# Side-chain swaps in a nanobody designed against a DUF1330 protein

The target was a DUF1330 domain-containing protein from a Gammaproteobacteria bacterium.

Target sequence: MAAYVIVNDEVLDEGTFSDFRERIGATVEAHGGRYLVRGGSVEVVEGSWSADRVVVVEFDDVGGARAWLNSPEYTELKQIRERSANANVIVVEGV

Starting nanobody (numbered sequentially along the chain): QVQLQESGGGLVQAGGSLRLSCAASGNIDIRDSLGWYRQAPGKEREFVAAIFSDGSTLYADSVKGRFTISRDNAKNTVYLQMNSLKPEDTAVYYCASGYRDYWGQGTQVTVSS

Structure prediction before any mutation:
Amino acid sequence: MAAYVIVNDEVLDEGTFSDFRERIGATVEAHGGRYLVRGGSVEVVEGSWSADRVVVVEFDDVGGARAWLNSPEYTELKQIRERSANANVIVVEGV
Amino acid sequence: QVQLQESGGGLVQAGGSLRLSCAASGNIDIRDSLGWYRQAPGKEREFVAAIFSDGSTLYADSVKGRFTISRDNAKNTVYLQMNSLKPEDTAVYYCASGYRDYWGQGTQVTVSS
């Protein structure tokens, strides 16, 4: 079953966050992931939604998603995101 | 605008080597990552290798140990040394700047058995 890593970012420092954005994409692909959403326009249809930026990454299974999230390259880049944005990250299994 | 021009592709026997070059021009931010992707007939474009501004590198599992990415910041050029080539490495190789933001026109690599 496919797995999805879903990220809601509130970007606080665009200059610093840009460094994260420029580097993180290759790490996704090196671990077999594929972006489905990478900061596309967000329209709130119902309810409350506070995140400025939404990311969805697809992996073949949850094991691949976890391998990426635990990788040294992700861990290093996460520090850049942490000082430049507030982020929520979840992993969701697909159908 | 960023412009990328690949060179160095060609026909090579299995087990052989090629070195690809990608010259970057225009408004290149030295902090941008540079990378190589490839596309075989009937397949989607796939990641091969990237080099980051701090000099660290990342490789797809299929090329680790055989391919080496490097860059010359003074020339705004990235290189891909491809050793121990296999027929499955046959593809059009594309240079990219940023995460898939800018692409070159591609250079054909064909590995015969």

All structures and binding outcomes here are computed predictions, with no measured affinities behind them.

## Trial 1: Phe52→Pro, Ser53→Arg

Both swaps lay in the binder's CDR2 loop, where Phe52 rested against target Arg23 and Ser53 had no steady partner. The pair was predicted to weaken binding, and the starting design remained the incumbent. No reliable binding geometry emerged. Proline removes the aromatic surface and constrains the backbone, while an added arginine could repel target Arg23; either may have contributed.

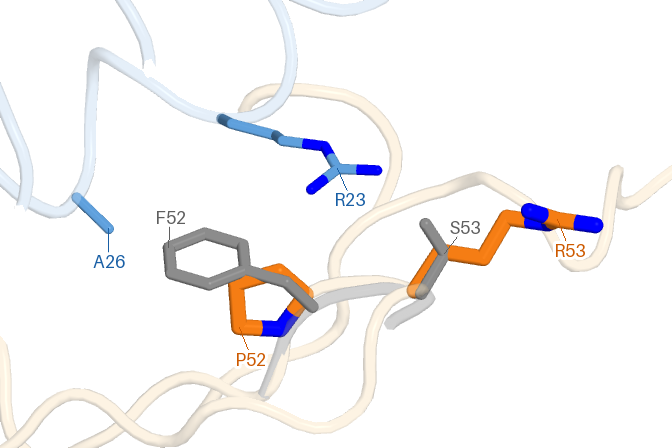
Phe52→Pro and Ser53→Arg laid onto the earlier pose near target Arg23 and Ala26, with old side chains gray, new ones orange and target residues blue. Only one of the repeated predictions is pictured each time, with dashes for its possible hydrogen bonds; the text follows the consensus of the predictions, so the two can differ.

## Trial 2: Arg31→His, Asp32→Ser

In the binder's CDR1, Arg31 made no lasting contact, and Asp32 sat near the similarly charged target Glu22. The variant outperformed the incumbent in silico and replaced it. Ser32 hydrogen-bonded to Glu22, and His31 grazed target Asp19 and Glu22. Exchanging repulsion for a hydrogen bond probably helped, although the swaps were not separated. Elsewhere, binder Tyr37 lost its hydrogen bond and packing with target Glu29, and binder Asp54 came near the acidic target Glu76.

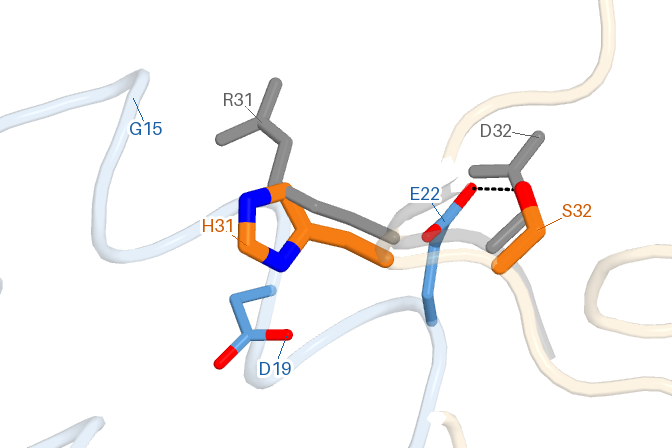
Asp32→Ser and Arg31→His with target Asp19 and Glu22.

## Trial 3: His31→Gln, Ser32→Arg

These swaps replaced the binder's lightly touching His31 and the Ser32 that bonded to target Glu22. They were predicted to destabilize the complex severely and were dropped. The variant could not be placed with confidence. Arginine complements nearby acids in charge, but it may have been too long for a site that accommodated serine.

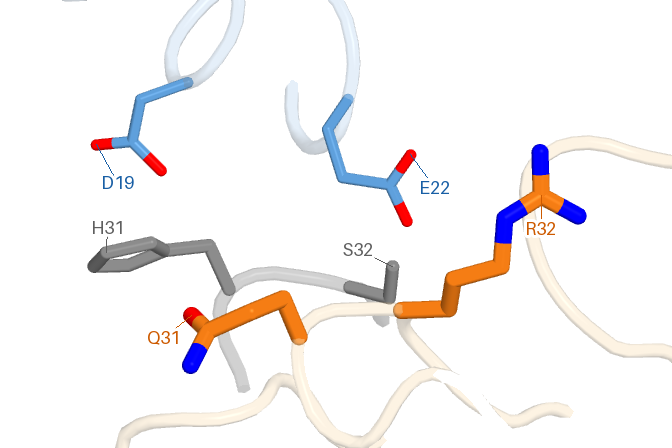
Ser32→Arg and His31→Gln with target Asp19 and Glu22.

## Trial 4: Ser33→Glu, Leu34→Thr

Binder Ser33, in CDR1, only brushed target Glu22, and Leu34 had no steady contact. This variant was expected to be a much weaker binder, so the incumbent stayed. Its position on the target was uncertain, and the sparse original contacts did not explain so large a loss.

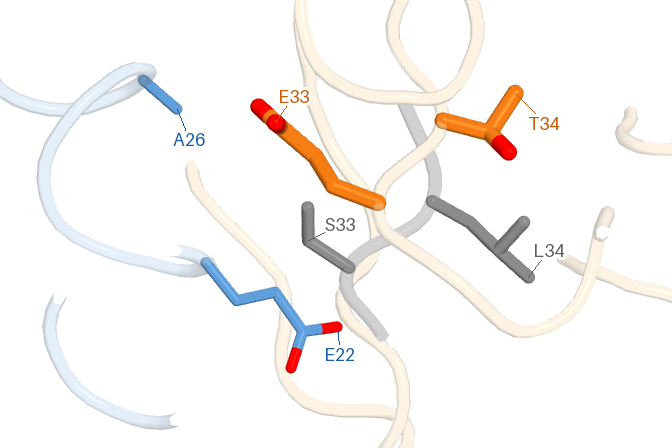
Ser33→Glu and Leu34→Thr with target Glu22 and Ala26.

## Trial 5: Asp29→Glu, Ser33→Glu

Here the swap at binder Ser33, at the edge of target Glu22, was paired with one at CDR1 Asp29, which did not engage the target. The combination was predicted to be advantageous and became the incumbent. Binder Glu29 remained unengaged, while Glu33 lightly touched target Glu22, Arg23 and Ala26. Target Glu22 also gained a backbone hydrogen bond from binder Ser32 and packing from binder Tyr99. A subtle adjustment of the loop may have improved the fit.

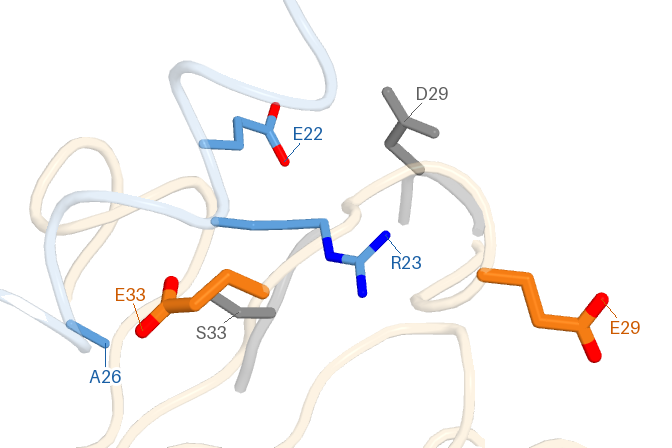
Ser33→Glu and Asp29→Glu with target Glu22, Arg23 and Ala26.

## Trial 6: Ala50→Phe, Leu58→Tyr

In the binder's CDR2, Ala50 skimmed target Ala26, and Leu58 packed against the helical residues Ala26, Thr27, Ala30 and Glu73. The double swap underperformed badly in silico and was discarded. No dependable pose was found. Small target side chains allow a close approach here, and added aromatic bulk may have held the surfaces apart.

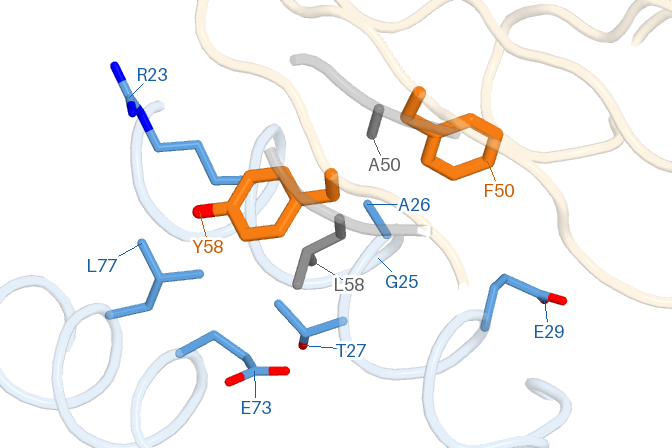
Leu58→Tyr and Ala50→Phe with target residues including Ala26, Thr27 and Glu73.

## Trial 7: Leu34→Thr, Ser56→Thr

Binder Leu34 had no regular target partner, and Ser56 in CDR2 made marginal contact with target Arg23. Together the swaps were predicted to strengthen binding, and both were carried forward. Neither threonine touched the target steadily, so contacts did not account for the gain. The incumbent now held both Glu33 and Thr34, the pair rejected in trial 4, suggesting that their effect depended on the surrounding sequence.

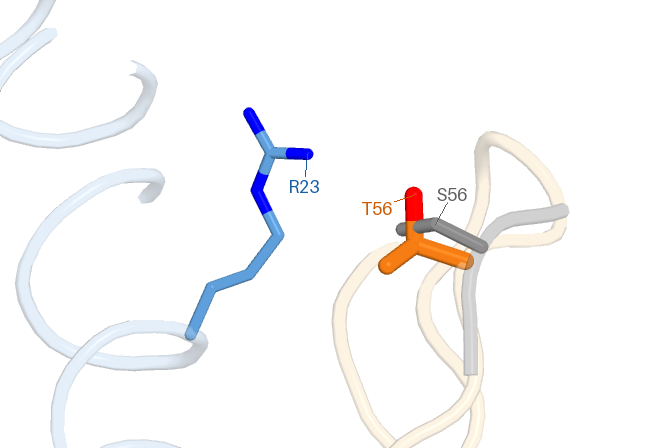
Ser56→Thr with target Arg23.

## Trial 8: Ser32→Leu, Glu33→Gly, Leu58→Phe

Binder Ser32 hydrogen-bonded to target Glu22, Glu33 lay lightly on the same helix, and Leu58 packed against target Ala26, Thr27 and Glu73. The set was predicted to be highly damaging and was not kept. The modelled placement was unreliable. Loss of the serine hydroxyl, extra flexibility from glycine and a bulkier residue at 58 were all plausible causes.

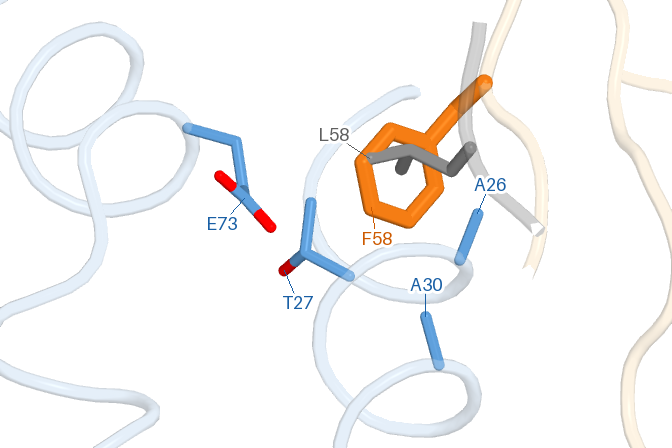
Leu58→Phe with target Ala26, Thr27, Ala30 and Glu73.

## Trial 9: Glu33→Ser, Tyr99→Phe

Binder Glu33 touched the target only lightly. Tyr99, in CDR3, packed against target Glu22, Gly25 and Glu29 on the helix and Tyr35 and Arg38 in the strands, and hydrogen-bonded to Glu29. A weaker binder was expected from these swaps, leaving the incumbent in place.

Ser33 kept the light contacts. Phe99 kept the packing and added target Ala26 but lost the hydrogen bond, while binder Tyr37 regained its bond and packing with target Glu29. The missing hydroxyl at 99 was a likely cost, though reverting position 33 may also have mattered.

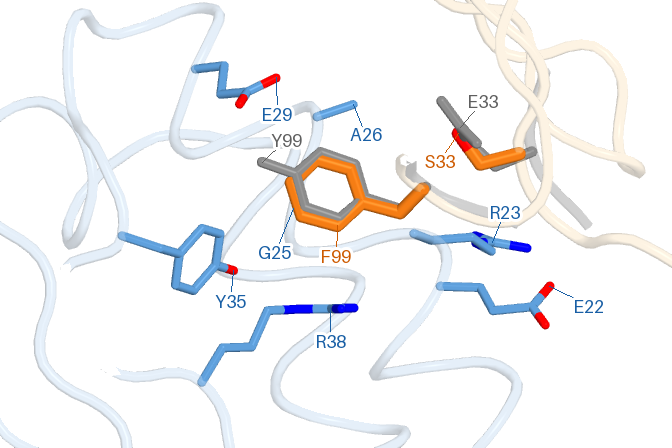
Tyr99→Phe and Glu33→Ser with target residues including Glu22, Glu29, Tyr35 and Arg38.

## Trial 10: Tyr99→Asp, Arg100→Gln

Both binder residues engaged target Glu29: Tyr99 by a hydrogen bond within its broad packing site, and Arg100 by a salt bridge. Replacing them was predicted to weaken binding greatly, and the incumbent was retained.

Asp99 instead formed a salt bridge with target Arg21 and a backbone hydrogen bond to Arg38, which Gln100 also bonded. Binder Glu33 and Ser53 gained backbone hydrogen bonds to target Glu22, while Leu58 lost target Glu73. The new polar contacts apparently could not replace the aromatic packing and the CDR3 bonds to Glu29.

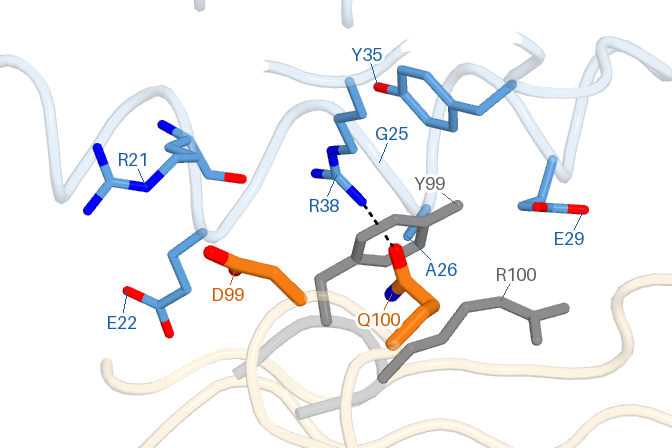
Tyr99→Asp and Arg100→Gln with target residues including Arg21, Glu29 and Arg38.

## Trial 11: Asp54→Asn, Gly98→Lys, Tyr99→Leu

Binder Asp54 formed a salt bridge with target Arg23 while lying near Glu76. Gly98 grazed target Glu22, and Tyr99 spanned helix and strand residues. In silico, the variant fell far below the incumbent and was set aside. It had no well-defined pose. The swaps removed a charge pair and an aromatic ring and added bulk at a glycine, so no single cause could be assigned.

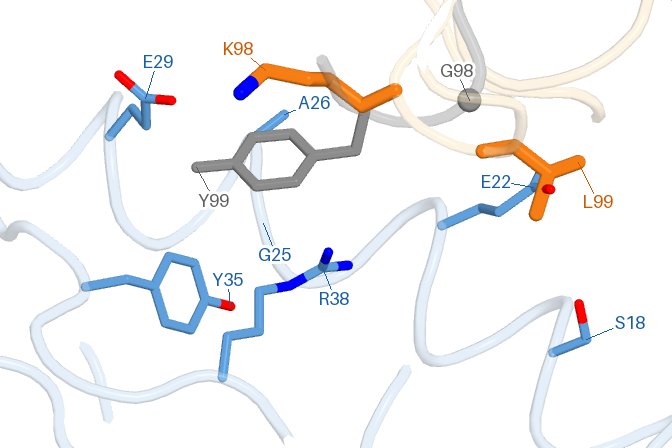
Tyr99→Leu and Gly98→Lys laid onto the earlier pose near target Glu22, Glu29, Tyr35 and Arg38.

## Trial 12: Glu33→Leu, Ala50→Asp

Binder Glu33 and Ala50 both bordered target Ala26, with Glu33 also brushing Glu22 and Arg23. Strong destabilization of the complex was predicted, and neither swap was adopted. No credible arrangement was obtained. Aspartate at 50 may have buried a charge without a partner; together with trial 6, this suggested a preference for a small neutral residue there.

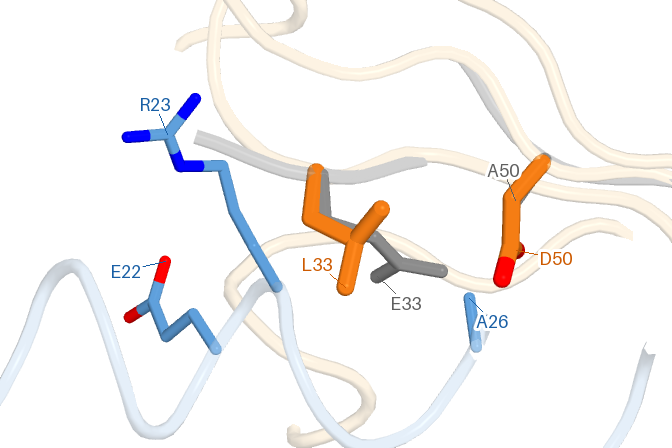
Glu33→Leu and Ala50→Asp laid onto the earlier pose near target Glu22, Arg23 and Ala26.

## Trial 13: Glu33→Thr, Thr34→Ala

These CDR1 swaps replaced binder Glu33, in loose contact with the target helix, and the unengaged Thr34. They were predicted to be tolerated, with essentially no change, and the incumbent stood. Thr33 packed against target Glu22 and hydrogen-bonded to its backbone, while Ala34 made no steady contact. Framework Phe47 of the binder lost its packing on target Ala26, possibly offsetting the gain.

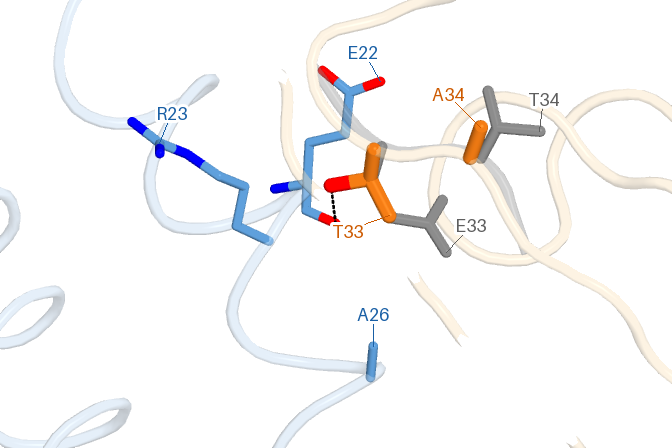
Glu33→Thr and Thr34→Ala with target Glu22, Arg23 and Ala26.

## Trial 14: Ile28→Thr, Ser53→Leu, Asp101→Glu

These binder positions, one in each CDR, all lacked steady target contacts. The swaps were predicted to stabilize the complex, and the variant became the incumbent. Thr28 and Leu53 stayed unengaged, and Glu101 came near target Glu22, a nominally unfavorable pairing. Binder Leu58 regained packing on target Ala30. The swapped residues' own contacts did not explain the improvement, which may have been indirect.

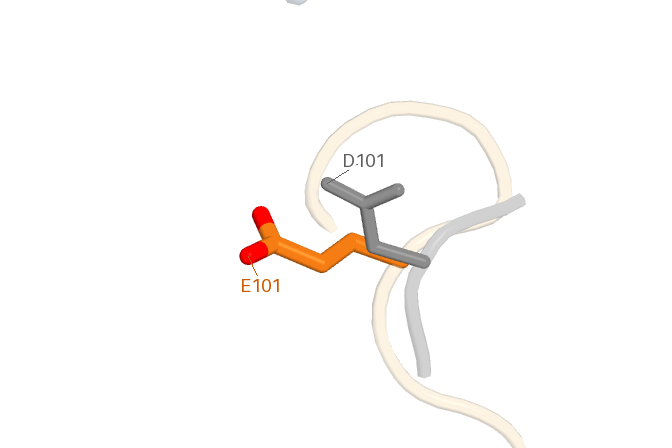
Asp101→Glu, with no target residue near enough to be drawn.

## Trial 15: Asp54→Gly, Leu58→Gln

Binder Asp54 paired with target Arg23, and Leu58 covered target Ala26, Thr27, Ala30 and Glu73. Predicted binding was far weaker after the swaps, which were rejected. The variant found no convincing position on the target. Removing the salt bridge while making a hydrophobic contact polar probably undermined the hold of CDR2.

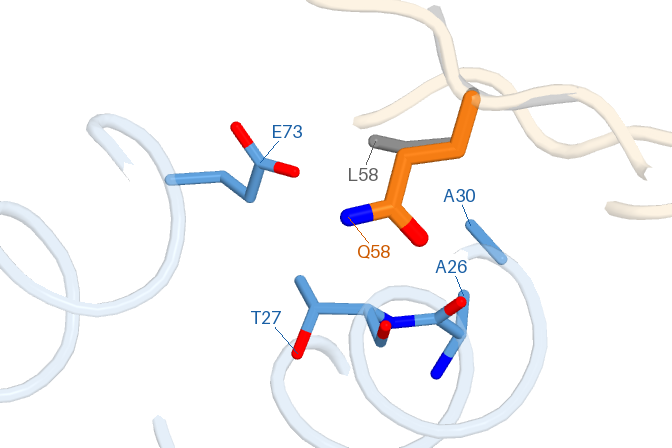
Leu58→Gln laid onto the earlier pose near target Ala26, Thr27, Ala30 and Glu73.

## Trial 16: Tyr59→Thr, Tyr99→Asp

Binder Tyr59, in CDR2, barely reached target Ala30, whereas Tyr99 packed widely and bonded to target Glu29. This pair underperformed by a wide margin in silico, and the incumbent was unchanged. Its pose was uncertain. As in trial 10, a short acid at 99 seemed a poor substitute for the ring, although the swap at 59 could have added to the loss.

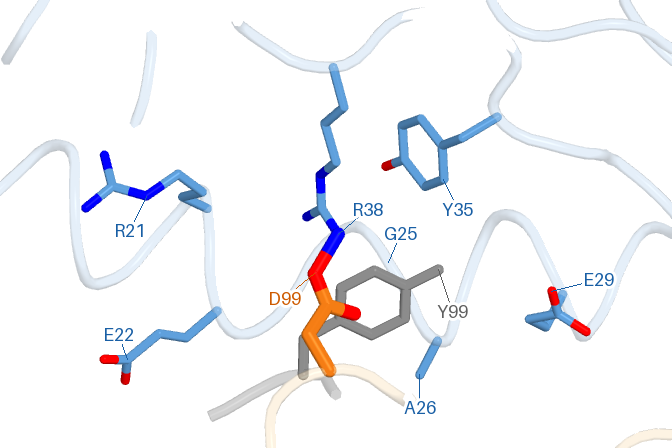
Tyr99→Asp with target residues including Arg21, Glu29, Tyr35 and Arg38.

## Trial 17: Ser32→Ala, Tyr99→Thr

In the incumbent, binder Ser32 hydrogen-bonded to target Asp19 and Glu22 and packed against Arg23, while Tyr99 retained its broad site. The swaps were predicted to be very damaging and were not carried forward. No trustworthy complex resulted. Alanine cannot form side-chain hydrogen bonds, and threonine lacks tyrosine's reach, so both anchors were probably compromised.

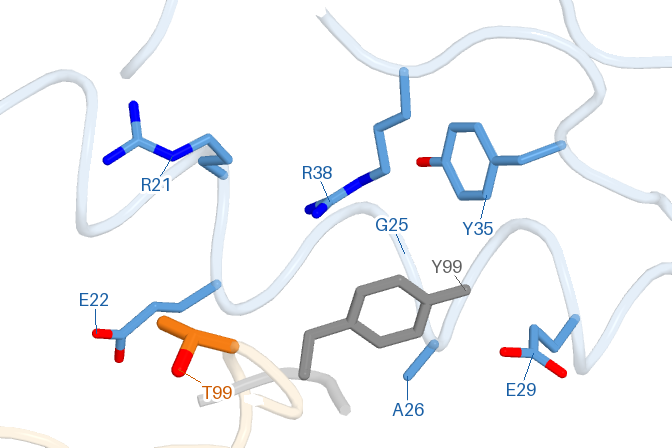
Tyr99→Thr laid onto the earlier pose near target Glu22, Gly25, Glu29, Tyr35 and Arg38.

## Final design and target preferences

The best design overall came from trial 14. It had a confidently modelled interface and was expected to be a far stronger binder than the start. It carried Ile28→Thr, Asp29→Glu, Arg31→His, Asp32→Ser, Ser33→Glu, Leu34→Thr, Ser53→Leu, Ser56→Thr and Asp101→Glu.

Final sequence: QVQLQESGGGLVQAGGSLRLSCAASGNTEIHSETGWYRQAPGKEREFVAAIFLDGTTLYADSVKGRFTISRDNAKNTVYLQMNSLKPEDTAVYYCASGYREYWGQGTQVTVSS

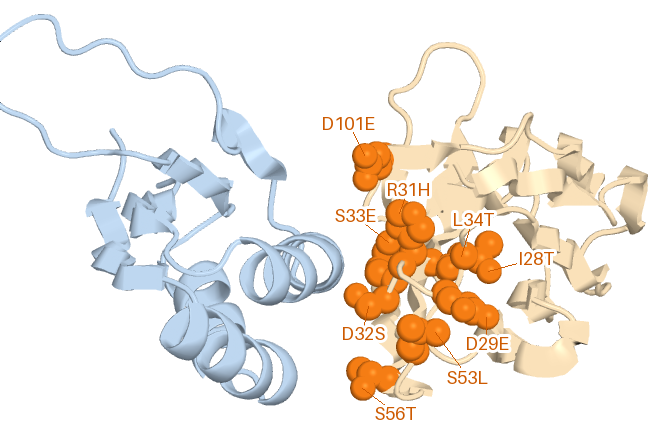
The final complex, with the target pale blue, the binder pale orange and side chains that differ from the start as orange spheres.

The predictions favored a binder that covered the target's helical stretch from Asp19 to Ala30 and reached the adjacent strand residues. Since swaps always came in groups, preferences at single positions remained inferences.

At the acidic target Asp19 and Glu22, a small hydrogen-bonding residue, binder Ser32, was favored. Target Arg23 was served by a salt bridge from binder Asp54 and packing from Glu33 and Phe52, the latter also reaching target Leu77. The patch around target Ala26, Thr27 and Ala30 suited hydrophobic contact from binder Leu58 and Phe47, with a small Ala50 alongside. Binder Tyr99 supplied both a ring extending to target Tyr35 and Arg38 and a hydroxyl for target Glu29, which also paired with binder Arg100.

The predictions argued against acidic, bulky or nonpolar residues at binder position 32, bulk or charge at 50, aromatic or polar replacements for Leu58, and loss of Phe52, Asp54 or Arg100. The most frequently repeated warning was against replacing Tyr99, especially with a nonaromatic residue.